# Minibinder mutations against an anti-sigma factor antagonist

The target was the anti-sigma factor antagonist from Omnitrophica bacterium.

Target sequence: MSLDIKIIKKRDYVYSAELAGAIDGESYQQLEEELKEIIDEKTKAVILDMGRVDYISSIGIRVVVWAKKQLQKRNATFAMINLQPQIKKVFEMMKILPMVDIFSNMPEADKYIDQIIKDEIAKKNP

Starting minibinder: MIDFSEDLDEEELFELADYLQRYITRRARQGNGPATDEELDEAAREAYAMFLEMLAERKRRERERRRQ

The predicted pose of the binder on its target:
């Protein structure tokens, strides 16, 4: 199984990664390396589009958790969208859903991220 | 409403993920893959119950070895 990754810069410091295929023992490093390229001290949000991901192994899930932790350390947002039902069920049973922000689609993720960014601007400009 | 146990540690949760994926794949190859959300829930509950039984037996064996 292979994994295709397309990185989209949505706006300054906000990226999405469109994934297709499987996140497994043969592809997890590819995902990790691509995410490392977009996660730095200025990054405000990364959105992982899982709409064409039909399989994720435990090592793949570790990369997802790693990415969340990296962004959390930087006070940045990690979100996932378009999870296929079988993938969402796995995350639910692992109790990983509370650890990450999951949305039905890109517009809902965008609203959440916009609110986070607005709140941070307000704190700096009381 | 599914009530999964909160007693799994991080490594056990990751092992569960692989177990679930293998179980769902095996059912699909037999022509019994989930066609609805309800069938997916049933398959997930079956796999989870089987996983917990396997895990409990593993922990029992480990406890017995530590006593010896």
């Amino acid at each position: 199984m292979s994994l295709d990754i397309k990185i989209i810069k949505k706006r300054d410091y906000v990226y999405s990664a469109e994934l297709a295929g499987a996140i497994d023992g043969e592809s997890y490093q590819q995902l990790e390396e691509e995410l490392k390229e977009i996660i730095d001290e200025k990054t405000k949000a990364v959105i992982l589009d899982m709409g064409r991901v039909d399989y994720i192994s435990s090592i793949g899930i570790r990369v997802v958790v790693w990415a969340k932790k990296q962004l959390q350390k930087r006070n940045a947002t990690f979100a996932m969208i378009n999870l296929q039902p079988q993938i969402k069920k796995v995350f639910e049973m692992m109790k990983i859903l509370p650890m990450v922000d999951i949305f039905s689609n890109m517009p809902e993720a965008d609203k959440y991220i916009d609110q986070i960014i607005k709140d941070e601007i307000a704190k700096k400009n009381p | 409403m599914i009530d999964f146990s909160e007693d799994l540690d991080e490594e056990e949760l990751f092992e569960l993920a692989d177990y679930l994926q293998r179980y769902i794949t095996r059912r699909a190859r037999q022509g019994n893959g989930p066609a609805t959300d309800e069938e997916l829930d049933e398959a997930a509950r079956e796999a989870y119950a089987m996983f917990l039984e396997m895990l409990a037996e593993r922990k029992r064996r480990e406890r017995e070895r530590r006593r010896q």

Nothing here was measured; every structure and outcome came from computational prediction.

## D18N

The D18N variant's predicted affinity for the target was lower than that of the starting sequence. In binder helix 1, D18 had hydrogen-bonded to target S58, including its backbone, whereas the mutant could not be placed reliably. A neutral amide probably accepted those bonds less well than the carboxylate.

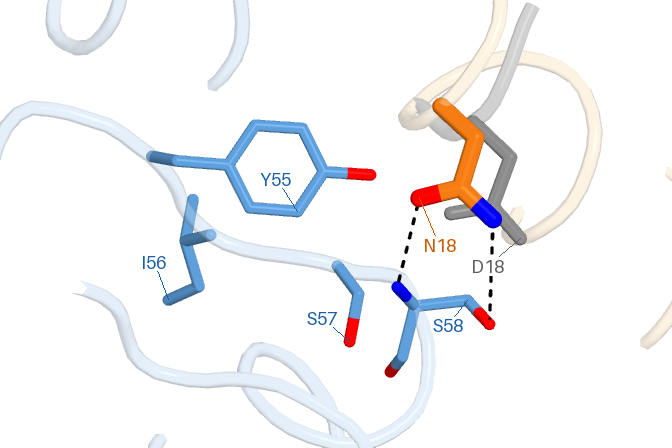
D18N beside target S57 and S58, with the old side chain gray, the new one orange and target residues blue. Dashes in these pictures mark polar contacts in a single prediction; a bond that most other predictions lack is treated as absent in the text.

## A17D

Variant A17D behaved as a severely compromised binder in the model. A17, in helix 1, had rested against target M94, and no trustworthy complex emerged with aspartate. The likely cause was a larger, charged group forced into a close hydrophobic contact.

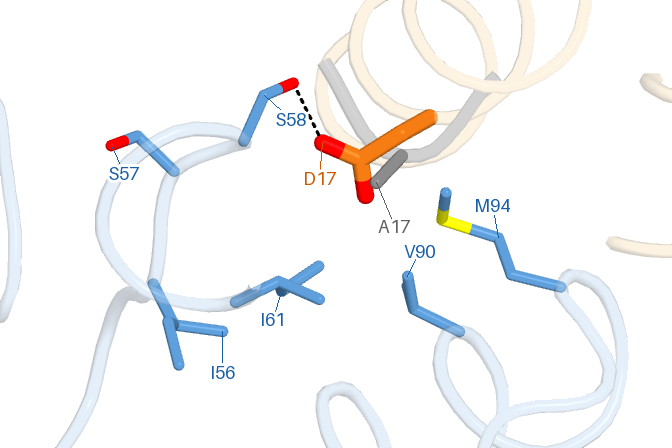
A17D with target I61, V90 and M94.

## L40N

Modelled with the target, the L40N variant was seemingly a weaker binder. L40, in helix 2, had packed against target P85, Q86 and K89, and asparagine left the binding mode uncertain. A polar amide presumably suited the proline ring and neighbouring side-chain carbons less well.

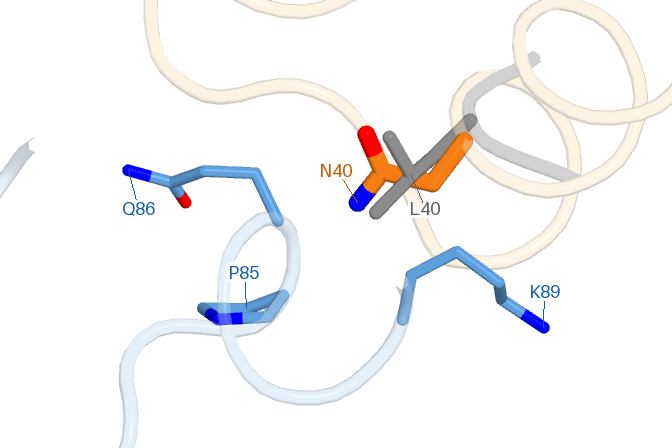
L40N with target P85, Q86 and K89.

## Q21F

Predicted affinity fell with Q21F, so the starting design remained the parent sequence. Q21, in helix 1, had lain against target Y55 and V90. The candidate had no dependable placement, perhaps because a rigid ring could not fit where the flexible glutamine had.

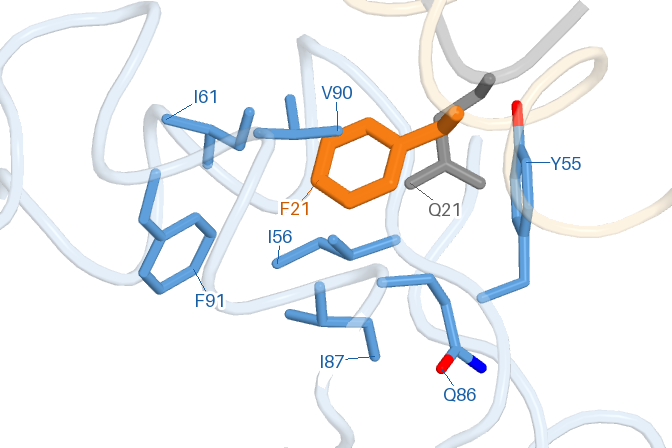
Q21F among target Y55, I56, I87 and V90.

## F14Y

Variant F14Y behaved as an improved binder in the model and became the parent sequence. From helix 1, both rings packed against target S58, I61, R62 and M94. The hydroxyl may have suited the polar rim of this patch, but the unchanged contacts did not explain the gain.

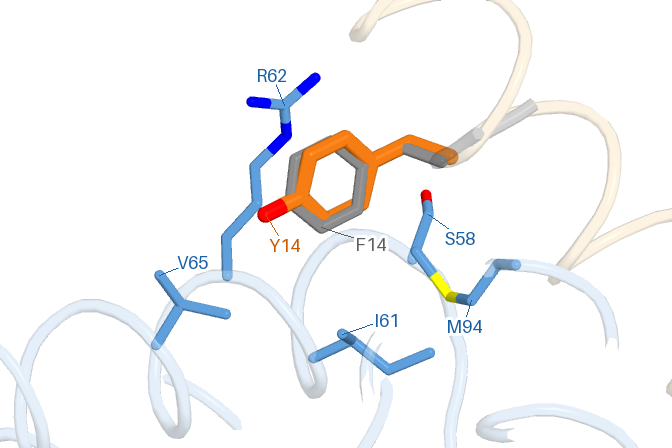
F14Y with target S58, I61, R62 and M94.

## E11Q/Y14F/L40V

The E11Q/Y14F/L40V variant, modelled in the complex, appeared a far weaker binder. Q11 lost the salt bridge from helix 1 to target R62, although binder E10 formed one instead. The shorter V40 no longer reached target Q86, and binder L20 lost target V90. Y14F kept its contacts but undid the previous improvement; each mutation's share of the loss was unresolved.

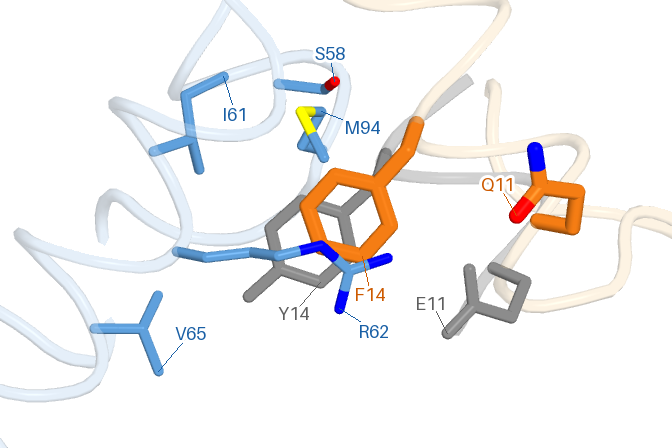
E11Q and Y14F with target S58, I61, R62 and M94.

## Q21M

The Q21M variant's predicted affinity exceeded that of the parent sequence, and the mutation was carried forward. Methionine touched target Y55, I56 and V90, as glutamine had in the parent, while binder T25 gained contact with target Y55. A flexible, nonpolar chain plausibly matched this hydrophobic surface better than an amide.

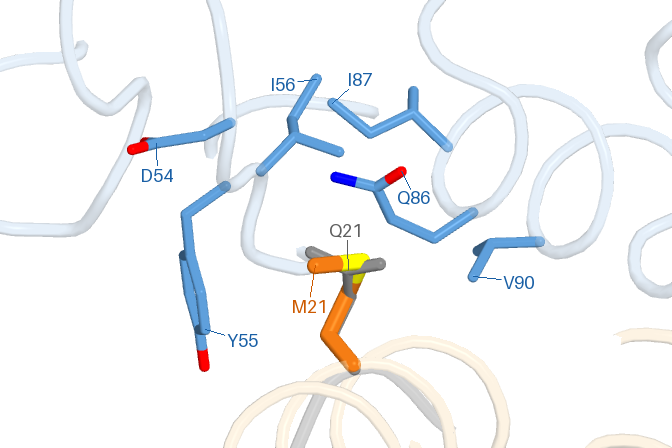
Q21M with target Y55, I56 and V90.

## I2L/R22E/A35L/Y48K

Variant I2L/R22E/A35L/Y48K behaved as a better binder in the prediction, and all four mutations entered the parent sequence. In helix 1, R22 had only grazed target Y55, whereas E22 hydrogen-bonded to it. K48, in helix 2, kept the tyrosine's contact with target M93, and loop positions 2 and 35 stayed off the interface.

Binder M21 exchanged target V90 for Q86 and I87, while binder I24 and T25 lost target Q86 and Y55, respectively. The new hydrogen bond was a plausible contributor, but no candidate isolated it.

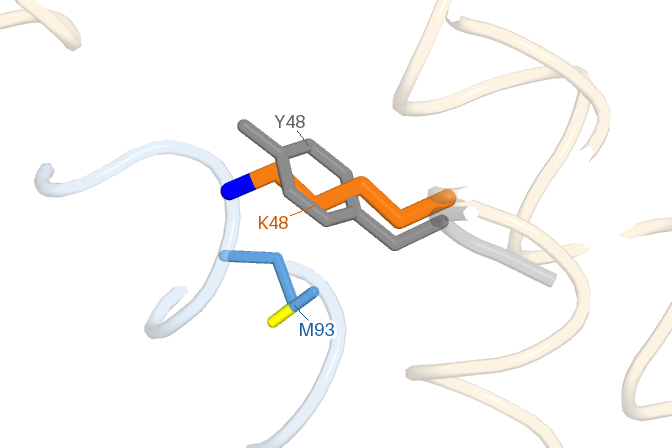
Y48K beside target M93.

## S5D

The modelled S5D variant seemed no different as a binder and was not kept. Loop residue S5 had made a backbone hydrogen bond to target K95 in the starting design, but had no lasting contact in this parent, and aspartate added none.

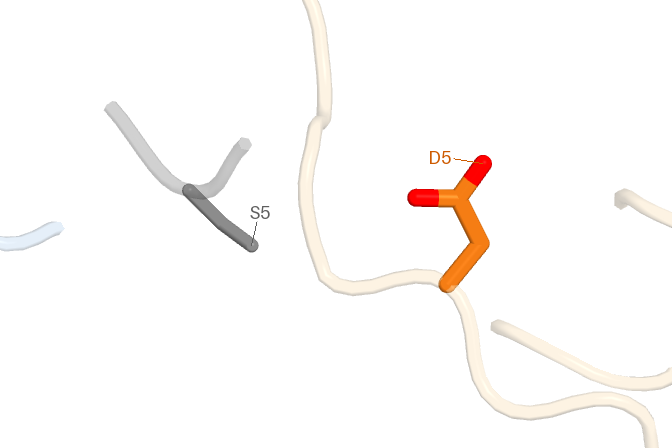
S5D, with the old binder overlaid on the new pose and no target residue nearby.

## E12D

Predicted affinity with E12D was about that of the parent sequence, which was retained. Neither acid at this helix 1 position engaged the target, so shortening the side chain presumably cost little.

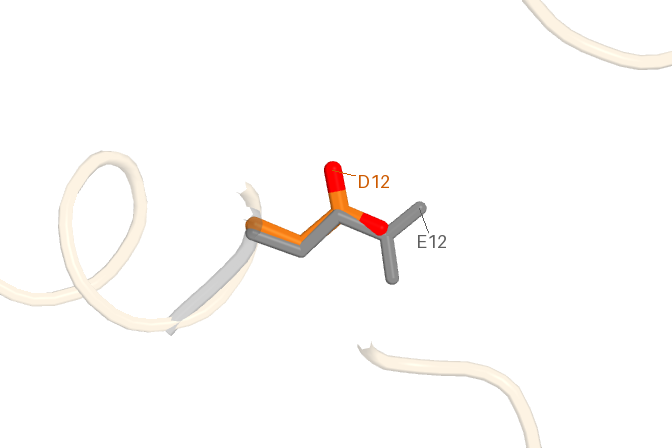
E12D, with no target residue close enough to draw.

## F4W

Variant F4W behaved as a binder equivalent to the parent sequence in the model and was set aside. Loop residue F4 had touched target M93 at the start but no longer did so consistently, and the larger indole found no partner either.

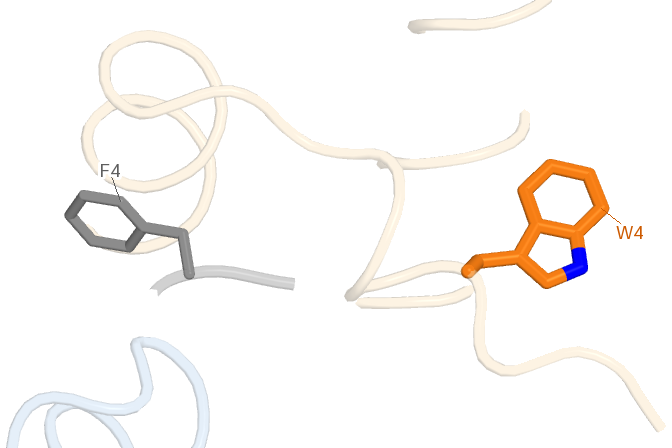
F4W, with the old binder superimposed on the new pose and no target residue in range.

## F4H

Modelled with the target, the F4H variant also seemed unchanged as a binder, so F4 stayed. The more polar histidine made no persistent contact, suggesting that this position contributed little.

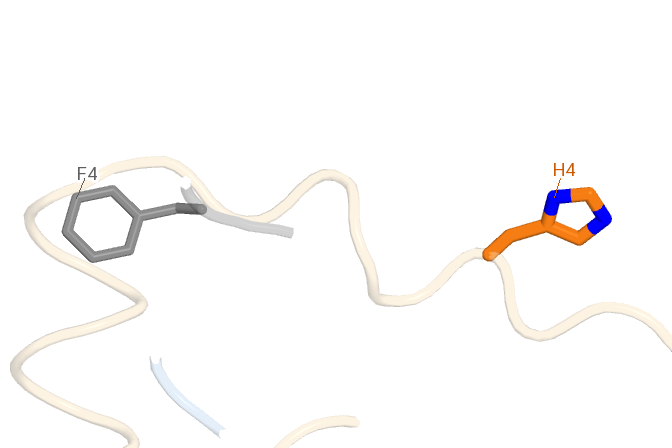
F4H, with the old binder laid over the new pose and no target residue nearby.

## M1N/M21Y/M50E

The M1N/M21Y/M50E variant's predicted affinity was far below that of the parent sequence. Y21 kept target Y55, I56 and Q86 but traded I87 for V90, and binder E22 lost its hydrogen bond to target Y55. Positions 1 and 50, at the N terminus and in helix 2, were outside the interface before and after. Given Q21F, the ring was the likeliest cause, although the other mutations could not be excluded.

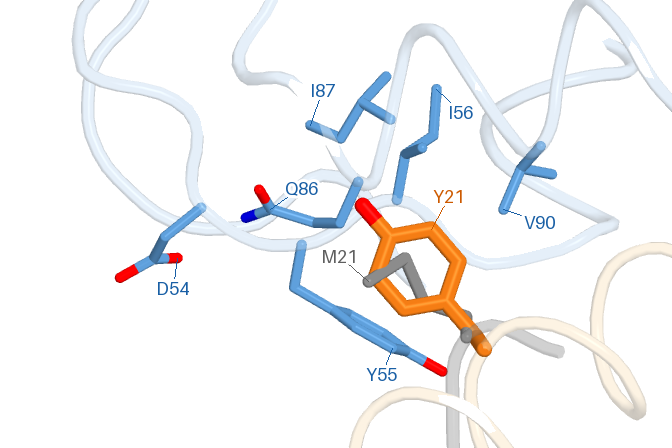
M21Y among target Y55, I56, Q86, I87 and V90.

## L2A/E11D/L13V/L40Q

Variant L2A/E11D/L13V/L40Q behaved as a compromised binder in the model. D11 still paired with target R62, V13 in helix 1 still touched target M94, and position 2 remained free. Q40 kept leucine's contacts and added hydrogen bonds to the backbone of target P85 and Q86.

Binder E10 gained a salt bridge to target R62 and binder M21 regained target V90, but the bond from binder E22 to target Y55 disappeared. That loss, or reduced hydrophobic bulk at positions 13 and 40, may have outweighed the additions.

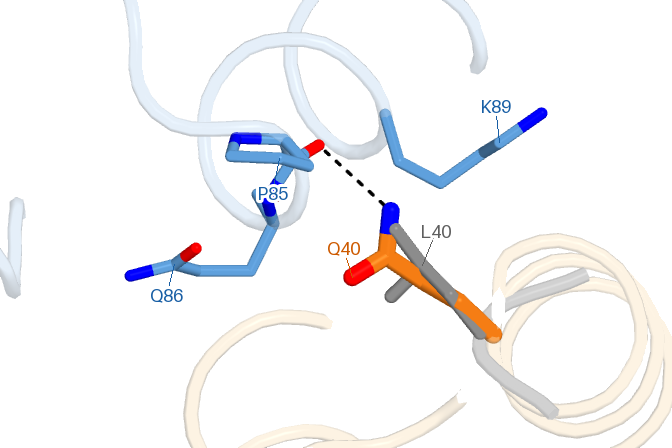
L40Q with target P85, Q86 and K89.

## L16F/G31Q/E64G

The L16F/G31Q/E64G variant, modelled in the complex, was seemingly a stronger binder and became the parent sequence. In helix 1, L16 had only brushed target M93, whereas F16 packed against it; aromatic rings often pair well with methionine. Binder M21 recovered target V90, and binder L40 lost target K89. Helical positions 31 and 64 lacked stable contacts before and after, making F16 the most direct explanation, though it was never tested alone.

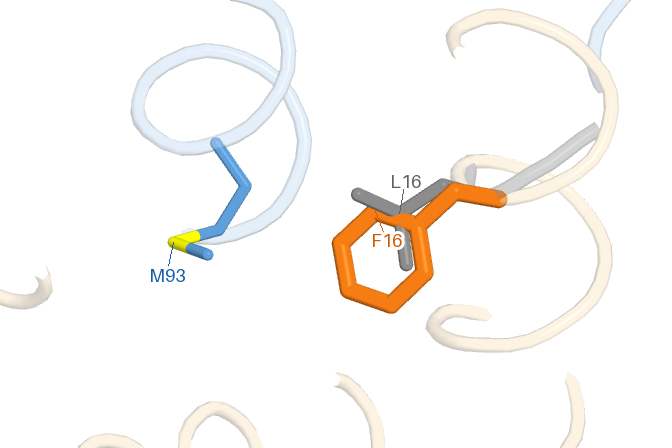
L16F beside target M93.

## F4G/E11A/T25S

Predicted affinity with F4G/E11A/T25S roughly matched that of the parent sequence, which stood. Glycine removed the contact with target M93 that F4 had regained, and alanine removed the salt bridge to target R62. In helix 1, S25 settled against target Y55, which threonine had scarcely reached. Either the lost contacts mattered little or the new one offset them.

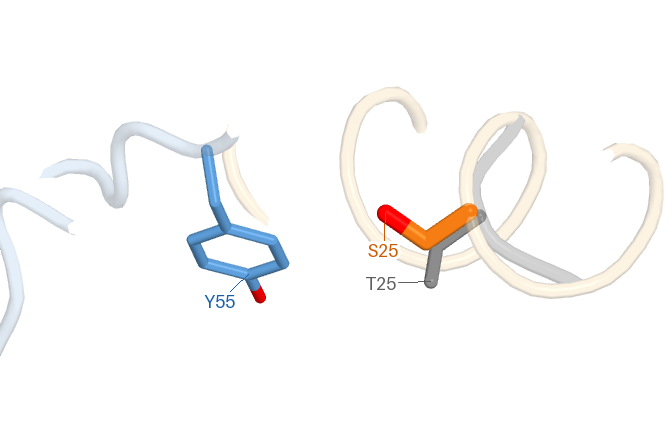
T25S beside target Y55.

## L2F

Variant L2F behaved much like the parent sequence in the model and was not adopted. Neither side chain at this loop position held a contact with the target, so the extra bulk apparently went unused.

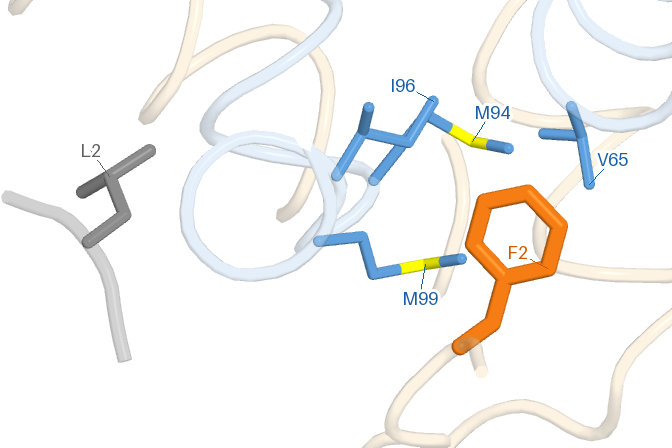
L2F with target V65, M94, I96 and M99, the old binder overlaid on the new pose.

## M21F

Modelled with the target, the M21F variant appeared a weaker binder. Phenylalanine kept target Y55 and V90 and reached Q86, but lost I56 and I87, while binder L40 regained target K89. The ring probably could not follow methionine's path to the two isoleucines, in keeping with the other aromatic candidates here.

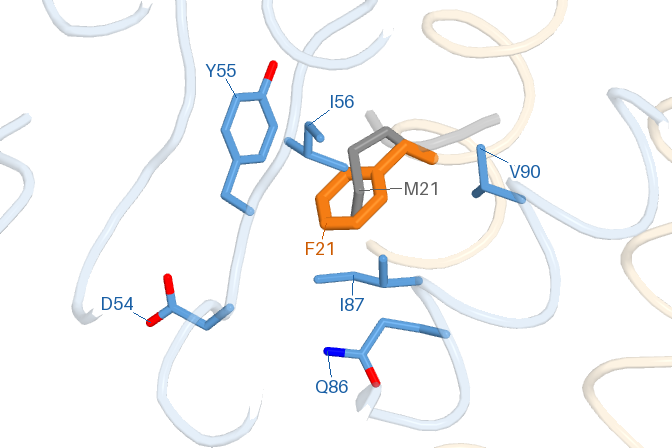
M21F among target Y55, I56, Q86, I87 and V90.

## F4W in the F16-containing parent

The F4W variant's predicted affinity was again about that of the parent sequence, and F4 was retained. This time both rings lay against target M93, but the larger one brought no evident benefit.

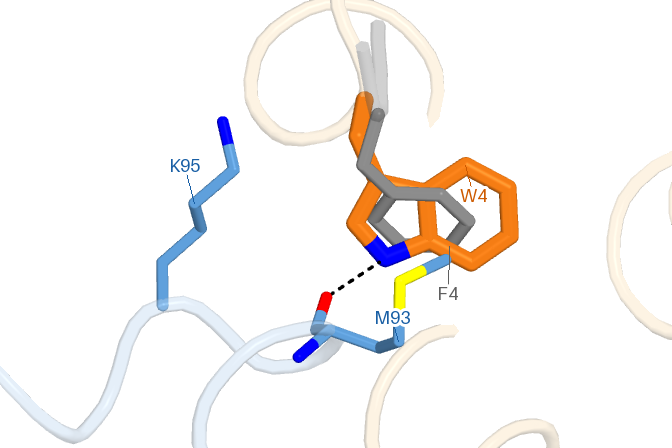
F4W with target M93 and K95.

## The design carrying I2L/F14Y/L16F/Q21M/R22E/G31Q/A35L/Y48K/E64G

The best candidate overall was the parent sequence established by L16F/G31Q/E64G. It was predicted to bind far better than the start, with a confidently modelled interface.

Final sequence: MLDFSEDLDEEELYEFADYLMEYITRRARQQNGPLTDEELDEAAREAKAMFLEMLAERKRRERGRRRQ

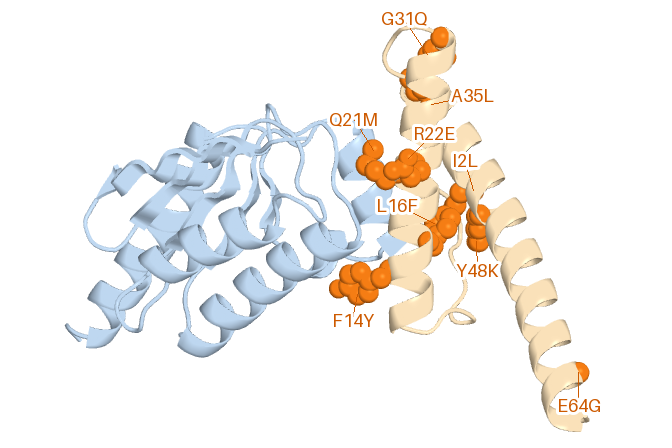
The whole final complex, with the target pale blue, the binder pale orange and side chains that differ from the start as orange spheres.

## What the predictions favored

Binder helix 1 carried most of the interface. The predictions favored tyrosine at 14 against target S58, I61, R62 and M94, a small alanine at 17 against target M94, and aspartate at 18 to hydrogen-bond with target S58. Position 21 did best with flexible, nonpolar methionine against target Y55, I56, I87 and V90. Binder L13, F16 and L20 added hydrophobic cover around target M93 and M94. F16 and E22 both arrived in improved candidates, but only alongside other mutations.

In helix 2, the favored design kept leucine at 40 against target P85 and Q86. Binder D41 paired with target K89, and binder A44 lay against target K89 and M93, though neither was varied.

The predictions argued against aspartate at 17, asparagine at 18 or 40, and aromatic rings at 21. Single mutations at binder positions 2, 4, 5 and 12 made little difference.